# An antibody Fv against flagellar assembly protein H

The target is flagellar assembly protein H from Pelotomaculum sp. PtaU1.Bin035, possibly just one domain of it.

Target sequence: MIEKAKRDEVSALAGARAEGKAEGKAEGRAEGKAEGRQEAICMYLRARFGDASQGLQQQIGEISKLEALDKIINKIYTANSLEEARAVIDGATK

Starting heavy chain (HC) and light chain (LC), each numbered sequentially: VH: QVQLQQSGPELVRPGASVKMSCKASGYDVTDYNMHWVKQRPGQALEWIGMIKTITGKATLNQKFRGKATLNVDKSSNTAYMQLSSLTSEDSAVYYCARWGRGLDYWGQGTTLTVSS VL: DIQMTQSPASLSASVGETVTITCRASENIYDALTWYQQKQGKSPQLLVYNANNLEEGVPSRFSGSGSGTQFSLKINSLQPEDFGGYFCQHHLNYISTFGGGTKLEVK

Structure prediction before any mutation:
């Protein structure tokens, strides 16, 4: 049960990183660039904070602004709590 | 600053179709997803669906599949919703709203009246 | 689909009172719940996002709480401008549902 859920999550993370550019996207498209960044941020949030970060993960899925996503990627590792992670995300979209 | 300007009121006959617009200003419409919401007079908000504005891929409330079609035109910075096979039950105010932290910016609403 | 049950449907209160509005989700939605205020004749406005984060510019007398399936919006010391409609919304996996709404009326 727990092992299966963690295995499914790890599999989705690995798939998103390794195959994010290969499947379902055209070369050099802005769509693929935004999706790849969203997947990377969500993988980090899930690994660090687990299910408690689900709201933040949904919020990231609504943001396609590459500059904002890049700001989040550059700072999200400095967050020590969900509150700090939310502040990073909200700060990048202002 | 950020604004969503919706098209004007519509009066249409049953069985017709209508296309409403939602023009974004103050930001690039592809930066954030757009949601559409229905509200009949004195009633609750009803979620119609959303469109991933960067890809053009929409997700609809099951109730609105076959009724609503969502699109975005990146060049005019405008999102659109088309409603088809109109009935009196479709008479309502329709909002577009951008998802940032939640639906943080809303259009002013488009009133649709379907009458014979 | 996830059902959102909002209560009460209507509420009468006086200026200065503290009121609480609740939303219950039919299944776990974590913290993916948003609160809106809608004054008569106007578009809704965001109050609280991700269950307990106050939108900038919203007075501190508003607060959100809860997680999982039970959520509350509390308004301390009601002001005249607080009367109107309130709605909760869940948004998870690109699917969303609004609660039935609460009309907050002056007593």
């Amino acid at each position: 049960m727990i092992e299966k859920a963690k295995r499914d999550e790890v599999s989705a993370l690995a798939g998103a990183r390794a195959e994010g550019k290969a499947e379902g996207k055209a070369e050099g498209r802005a769509e693929g660039k935004a999706e790849g960044r969203q997947e990377a941020i969500c993988m980090y949030l899930r690994a660090r904070f687990g299910d408690a970060s689900q709201g933040l993960q949904q919020q990231i899925g609504e943001i396609s602004k590459l500059e904002a996503l890049d700001k989040i990627i550059n700072k999200i590792y400095t967050a020590n709590s969900l509150e700090e992670a939310r502040a990073v995300i909200d700060g990048a979209t202002k | 600053q950020v604004q969503l300007q919706q098209s004007g009121p519509e009066l249409v006959r049953p069985g017709a179709s209508v296309k409403m617009s939602c023009k974004a200003s103050g930001y690039d419409v592809t930066d954030y997803n757009m949601h559409w919401v229905k509200q009949r007079p004195g009633q609750a908000l009803e979620w119609i669906g959303m469109i991933k504005t960067i890809t053009g891929k929409a997700t609809l409330n099951q109730k609105f599949r076959g009724k609503a079609t969502l699109n975005v035109d990146k060049s005019s910075n405008t999102a659109y919703m088309q409603l088809s096979s109109l009935t009196s039950e479709d008479s309502a105010v329709y909002y577009c709203a951008r998802w940032g932290r939640g639906l943080d910016y809303w259009g002013q609403g488009t009133t649709l009246t379907v009458s014979s | 689909d996830i059902q959102m049950t909002q209560s009460p449907a209507s509420l009468s209160a006086s200026v200065g009172e503290t009121v609480t509005i609740t939303c219950r989700a039919s299944e776990n939605i974590y913290d993916a719940l948003t609160w809106y205020q809608q004054k008569q004749g106007k578009s809704p406005q965001l109050l609280v996002y991700n269950a307990n984060n106050l939108e900038e510019g919203v007075p501190s007398r508003f607060s959100g709480s809860g997680s999982g399936t039970q959520f509350s919006l509390k308004i301390n010391s009601l002001q005249p401008e607080d009367f109107g409609g309130y709605f909760c919304q869940h948004h998870l996996n690109y699917i969303s549902t609004f609660g039935g709404g609460t009309k907050l009326e002056v007593k």

All structures and binding outcomes here are computed predictions, and none has been tested experimentally.

## Around target Gln58 and Ser64

Replacing LC leucine 92 with asparagine produces looser predicted binding than the starting design. The leucine rests against target Gln54 and Gln58, whereas asparagine only grazes Gln58. The polar side chain probably covers this helix surface less well, and the leucine stays.

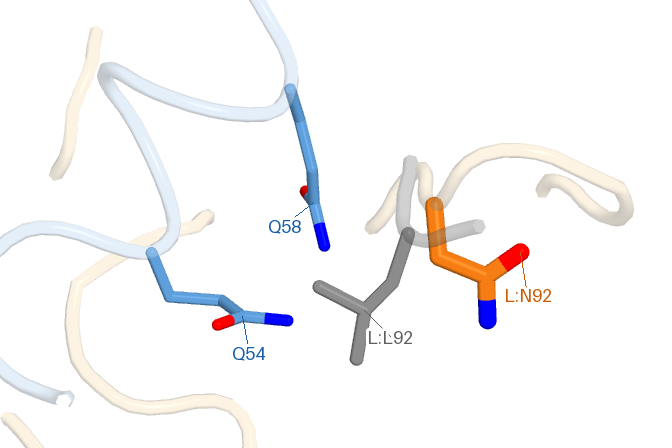
LC leucine 92 to asparagine beside target Gln54 and Gln58, with the old side chain gray, the new one orange and target residues blue. Each close-up shows one of several predicted models, with close polar atoms joined by dashes; the text follows the consensus of the predictions, so the two can differ.

Carrying HC isoleucine 54 to arginine, the modelled complex appears more stable. Isoleucine packs against target Ala30, Glu31 and Ser64. Arginine keeps the Ala30 and Ser64 contacts and adds a hydrogen bond to the Ser64 backbone. A long side chain with a donor at its tip seems to suit this loop, and the variant becomes the working design.

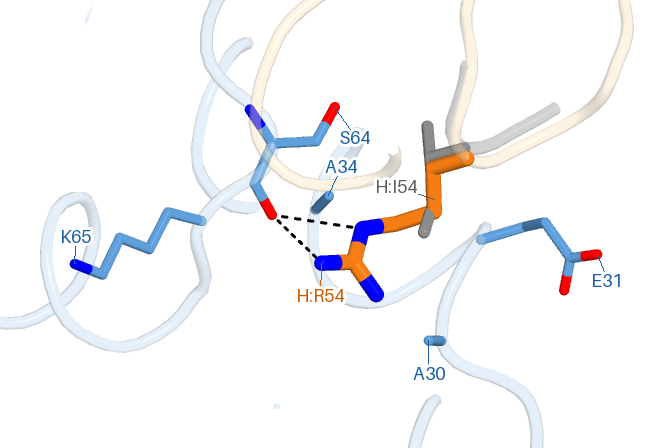
HC isoleucine 54 to arginine, with target Ala30, Glu31, Ala34, Ser64 and Lys65.

The LC asparagine 93 to threonine variant is predicted to perform worse than the working design. Asparagine has no stable target contact in that design, while threonine hydrogen-bonds through its backbone to target Gln58. The contacts do not explain the loss, and the replacement is discarded.

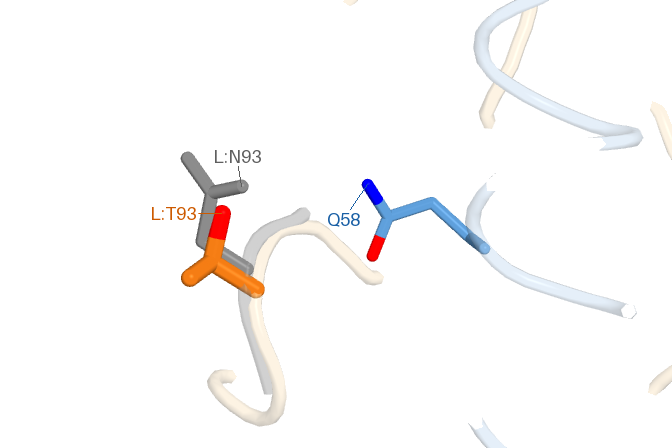
LC asparagine 93 to threonine, with target Gln58.

## Around target Glu62 and Gln54

The predicted consequence of HC tryptophan 99 to phenylalanine is stronger binding. Both rings lie against target Glu62, so the smaller one may simply fit better beside a residue that several binder side chains approach. Phe99 joins the working design.

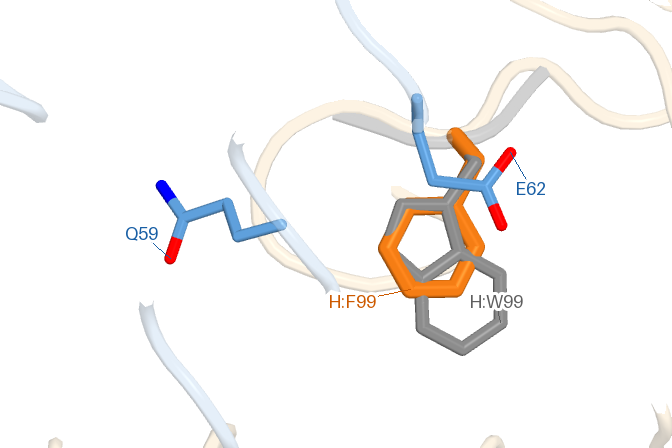
HC tryptophan 99 to phenylalanine, with target Gln59 and Glu62.

For the variant combining LC tyrosine 30 to asparagine with LC leucine 92 to asparagine, binding probably persists unchanged. Asn30 keeps the tyrosine's packing against target Asp51 and Gln54 and adds a hydrogen bond to Gln54. Asn92 again only brushes target Gln58, and LC Tyr94 loses contact with target Gly61. The new bond may offset the cost of Asn92, though that cost was seen in an earlier background. Neither replacement is kept.

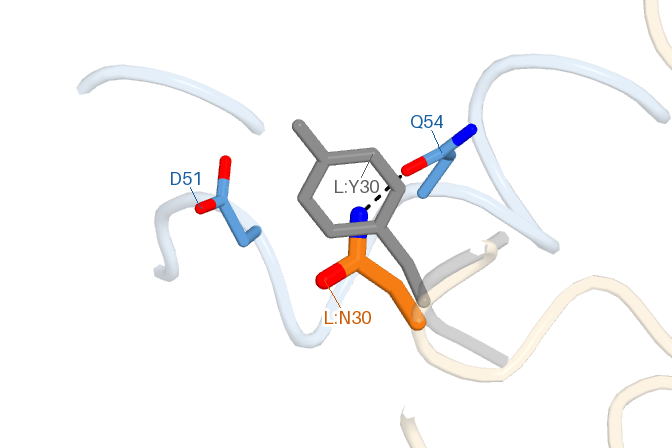
LC tyrosine 30 to asparagine, with target Asp51 and Gln54.

The LC tyrosine 30 to lysine variant is dropped, with weaker predicted binding. Lysine still packs against target Asp51 and Gln54 and even forms a salt bridge with Asp51. Elsewhere, HC Tyr32 gains contact with target Thr93, but LC Tyr49 loses a hydrogen bond to target Arg86. The salt bridge may not repay the cost of stripping water from the charges.

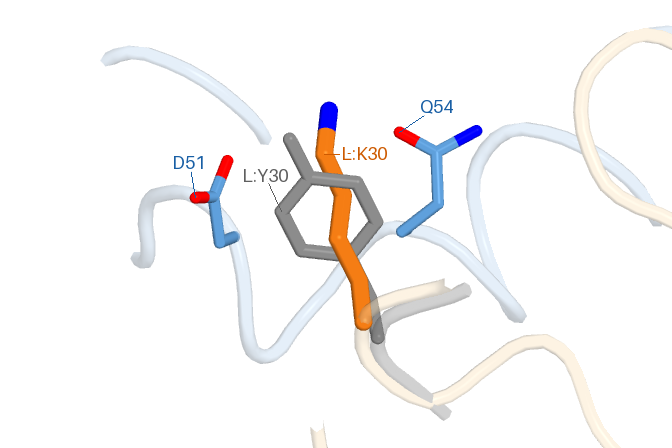
LC tyrosine 30 to lysine, with target Asp51 and Gln54.

## The target segment from Gly61 to Lys65

Changing HC aspartate 31 to isoleucine produces much looser predicted binding. Aspartate makes backbone-to-backbone hydrogen bonds with target Ser64 and Lys65. Isoleucine still touches Lys65 but keeps only the backbone bond to Ser64, and LC Tyr94 slips off target Glu62. The branched side chain may disturb the backbone pairing, and it removes a negative charge near the lysine. Asp31 stays.

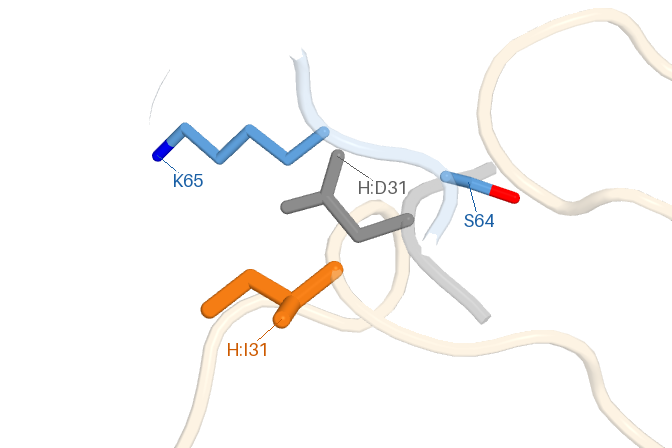
HC aspartate 31 to isoleucine, with target Ser64 and Lys65.

With LC tyrosine 94 to phenylalanine, the modelled complex appears as stable as the working design. Either ring packs against target Gly61 and Glu62, suggesting that the hydroxyl contributes little. HC Arg54 picks up contact with target Glu31, but the variant is not adopted.

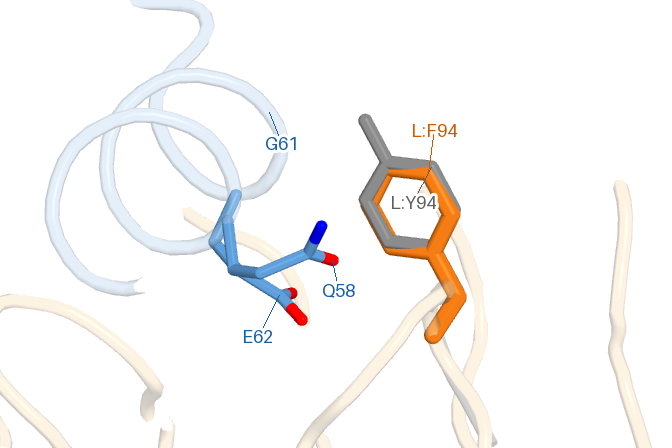
LC tyrosine 94 to phenylalanine, with target Gln58, Gly61 and Glu62.

## Around target Gly55 and Glu31

The LC asparagine 50 to aspartate variant is predicted to perform far worse than the working design. Asparagine sits against target Gly55 and hydrogen-bonds to Gln59. Aspartate stays against Gly55 but trades that bond for a salt bridge with target Arg86, which loses its hydrogen bond to LC Tyr49. The charge seems to disrupt a better polar network, so Asn50 remains.

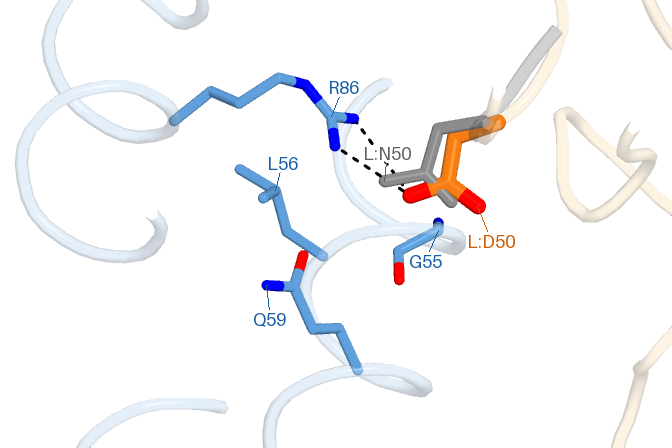
LC asparagine 50 to aspartate, with target Gly55, Leu56, Gln59 and Arg86.

The expected consequence of HC threonine 55 to serine is preserved binding. Both residues touch target Glu31, which HC Arg54 also reaches in this variant. Threonine's methyl group looks dispensable, but removing it gains nothing and the working design stands.

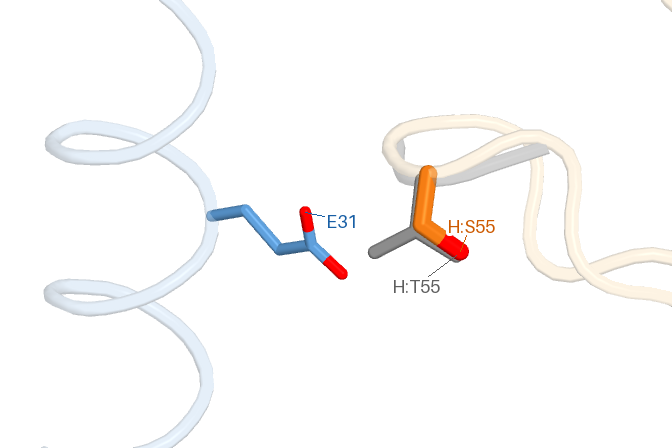
HC threonine 55 to serine, with target Glu31.

For LC aspartate 31 to glutamine, binding probably deteriorates sharply. Aspartate hydrogen-bonds to the backbone of target Gly55, while glutamine loses that bond and barely reaches target Arg86. Packing is also lost between LC Asn50 and Gly55, LC Tyr49 and Arg86, and HC Arg101 and target Asp90. The short acidic side chain appears to help seat this whole region, and it is retained.

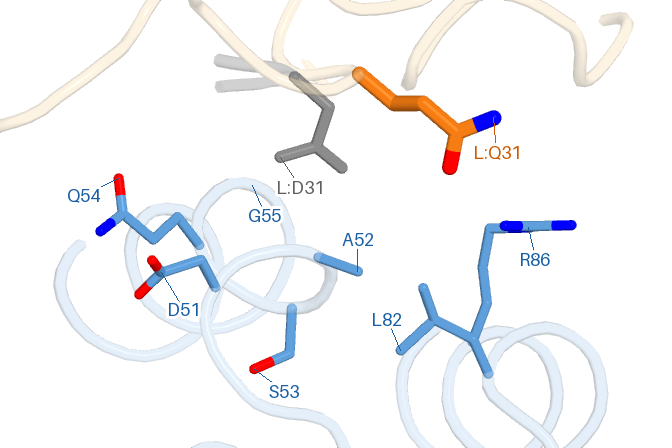
LC aspartate 31 to glutamine, with nearby target residues including Asp51, Gln54, Gly55 and Arg86.

## Target Arg86, Asp90 and the wider contact surface

Pairing LC tyrosine 49 to methionine with LC tyrosine 94 to valine brings no predicted gain or loss. Tyr49, a framework residue, packs against and hydrogen-bonds to target Arg86 and Asp90, whereas methionine lies against target Gln59. Valine gives up the ring's contacts with target Gly61 and Glu62.

The neighbours rearrange too. HC Phe99 and Gly100 engage Gln59 as LC Asn50 loses its bond there, and LC Asn53 switches its hydrogen bond from Arg86 to Asp90. These new contacts may balance the losses. The pair is not carried forward.

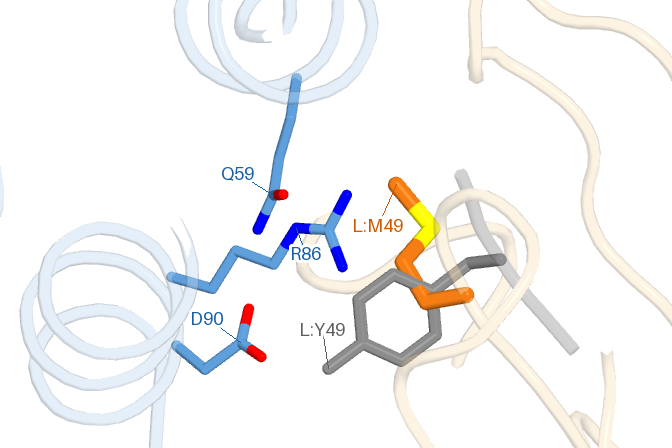
LC tyrosine 49 to methionine, with target Gln59, Arg86 and Asp90.

Together, HC arginine 101 to serine and LC tyrosine 94 to phenylalanine produce tighter predicted binding. Arginine packs against target Asp90, while serine only skims target Gln59 and Lys94. Phe94 preserves the contacts with target Gly61 and Glu62. Elsewhere, HC Thr30 and Arg54 gain hydrogen bonds to target Ser64 and Arg54 touches target Glu31, although LC Glu56 loses its salt bridge with target Lys94.

Because Phe94 alone was neutral, the gain probably comes from Ser101, by itself or in combination. Removing a bulky side chain may let the HC settle against Ser64. Both replacements enter the working design.

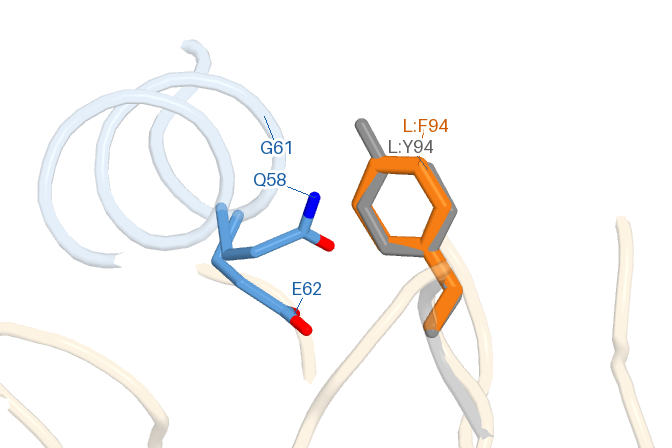
LC tyrosine 94 to phenylalanine, with target Gln58, Gly61 and Glu62.

Carrying HC threonine 30 to alanine and LC tyrosine 49 to glycine, the modelled complex appears far less stable. Ala30 loses the threonine's backbone hydrogen bond to target Ser64, and Gly49 abandons target Arg86 and Asp90. HC Arg54 and LC Asn53 also lose hydrogen bonds to Ser64 and Arg86 respectively. New packing by HC Tyr32 and Phe99 does not make up for this. With both patches changed at once, neither replacement can be blamed alone, and both are discarded.

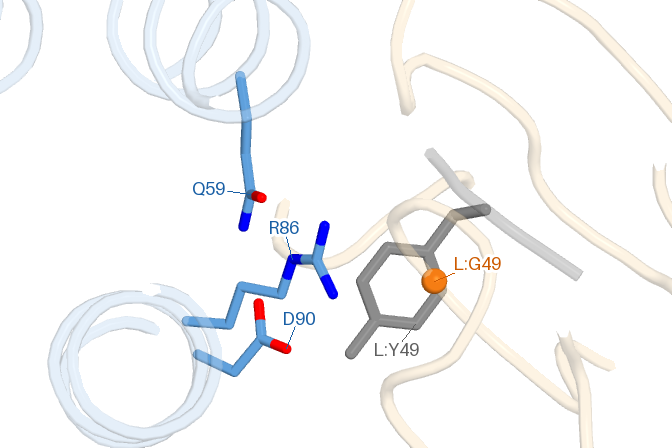
LC tyrosine 49 to glycine, with target Gln59, Arg86 and Asp90.

The LC tyrosine 30 to tryptophan variant is predicted to perform on par with the working design. The larger ring rests against the same target residues, Asp51 and Gln54, so its extra surface seems to go unused. Tyr30 stays.

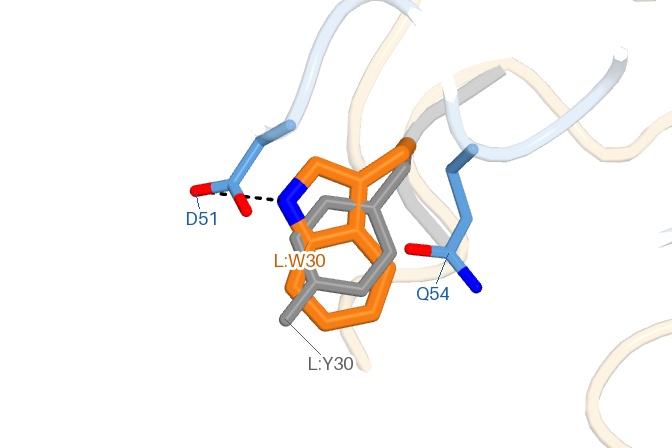
LC tyrosine 30 to tryptophan, with target Asp51 and Gln54.

## What this target wants from a binder

The best design carries HC Arg54, Phe99 and Ser101 together with LC Phe94. Its interface is confidently modelled, and it is predicted to bind far better than the starting design.

Final sequences: VH: QVQLQQSGPELVRPGASVKMSCKASGYDVTDYNMHWVKQRPGQALEWIGMIKTRTGKATLNQKFRGKATLNVDKSSNTAYMQLSSLTSEDSAVYYCARFGSGLDYWGQGTTLTVSS VL: DIQMTQSPASLSASVGETVTITCRASENIYDALTWYQQKQGKSPQLLVYNANNLEEGVPSRFSGSGSGTQFSLKINSLQPEDFGGYFCQHHLNFISTFGGGTKLEVK

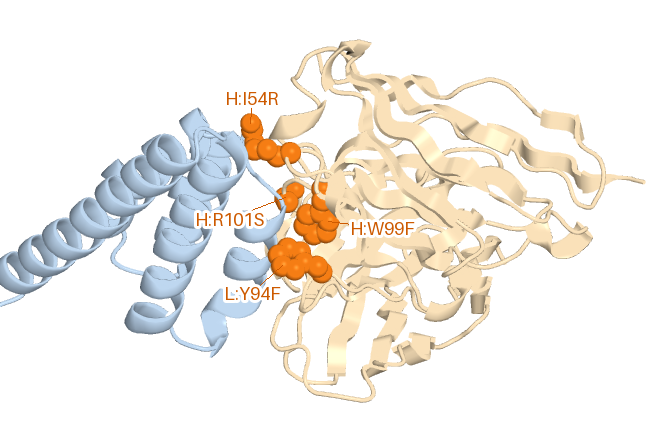
The whole final complex, with the target pale blue, the binder pale orange and side chains that differ from the start as orange spheres.

The predictions favor a firm hold on the target segment from Gly61 to Lys65. HC Asp31 pairs with its backbone, HC Thr30 and the long donor Arg54 hydrogen-bond to Ser64, and HC Asn33 and His35 bond to Glu62. Beside Glu62, phenylalanine is preferred to tryptophan at HC 99, and either tyrosine or phenylalanine serves at LC 94. A small serine appears to suit HC 101.

On the target's helices, the predictions favor a short acid at LC 31 for the Gly55 backbone, a neutral amide at LC 50 for Gln59, and leucine at LC 92 against Gln54. LC Tyr49 and Asn53 hold the Arg86 and Asp90 patch, although methionine at 49 is tolerated alongside LC Val94. LC 30 and HC 55 allow some variation.

The replacements to avoid, on these predictions, are isoleucine at HC 31, glutamine at LC 31, threonine at LC 93, and HC Ala30 combined with LC Gly49. The same goes for lysine at LC 30 and aspartate at LC 50, each of which gains a salt bridge while an existing hydrogen bond is lost and modelled binding weakens.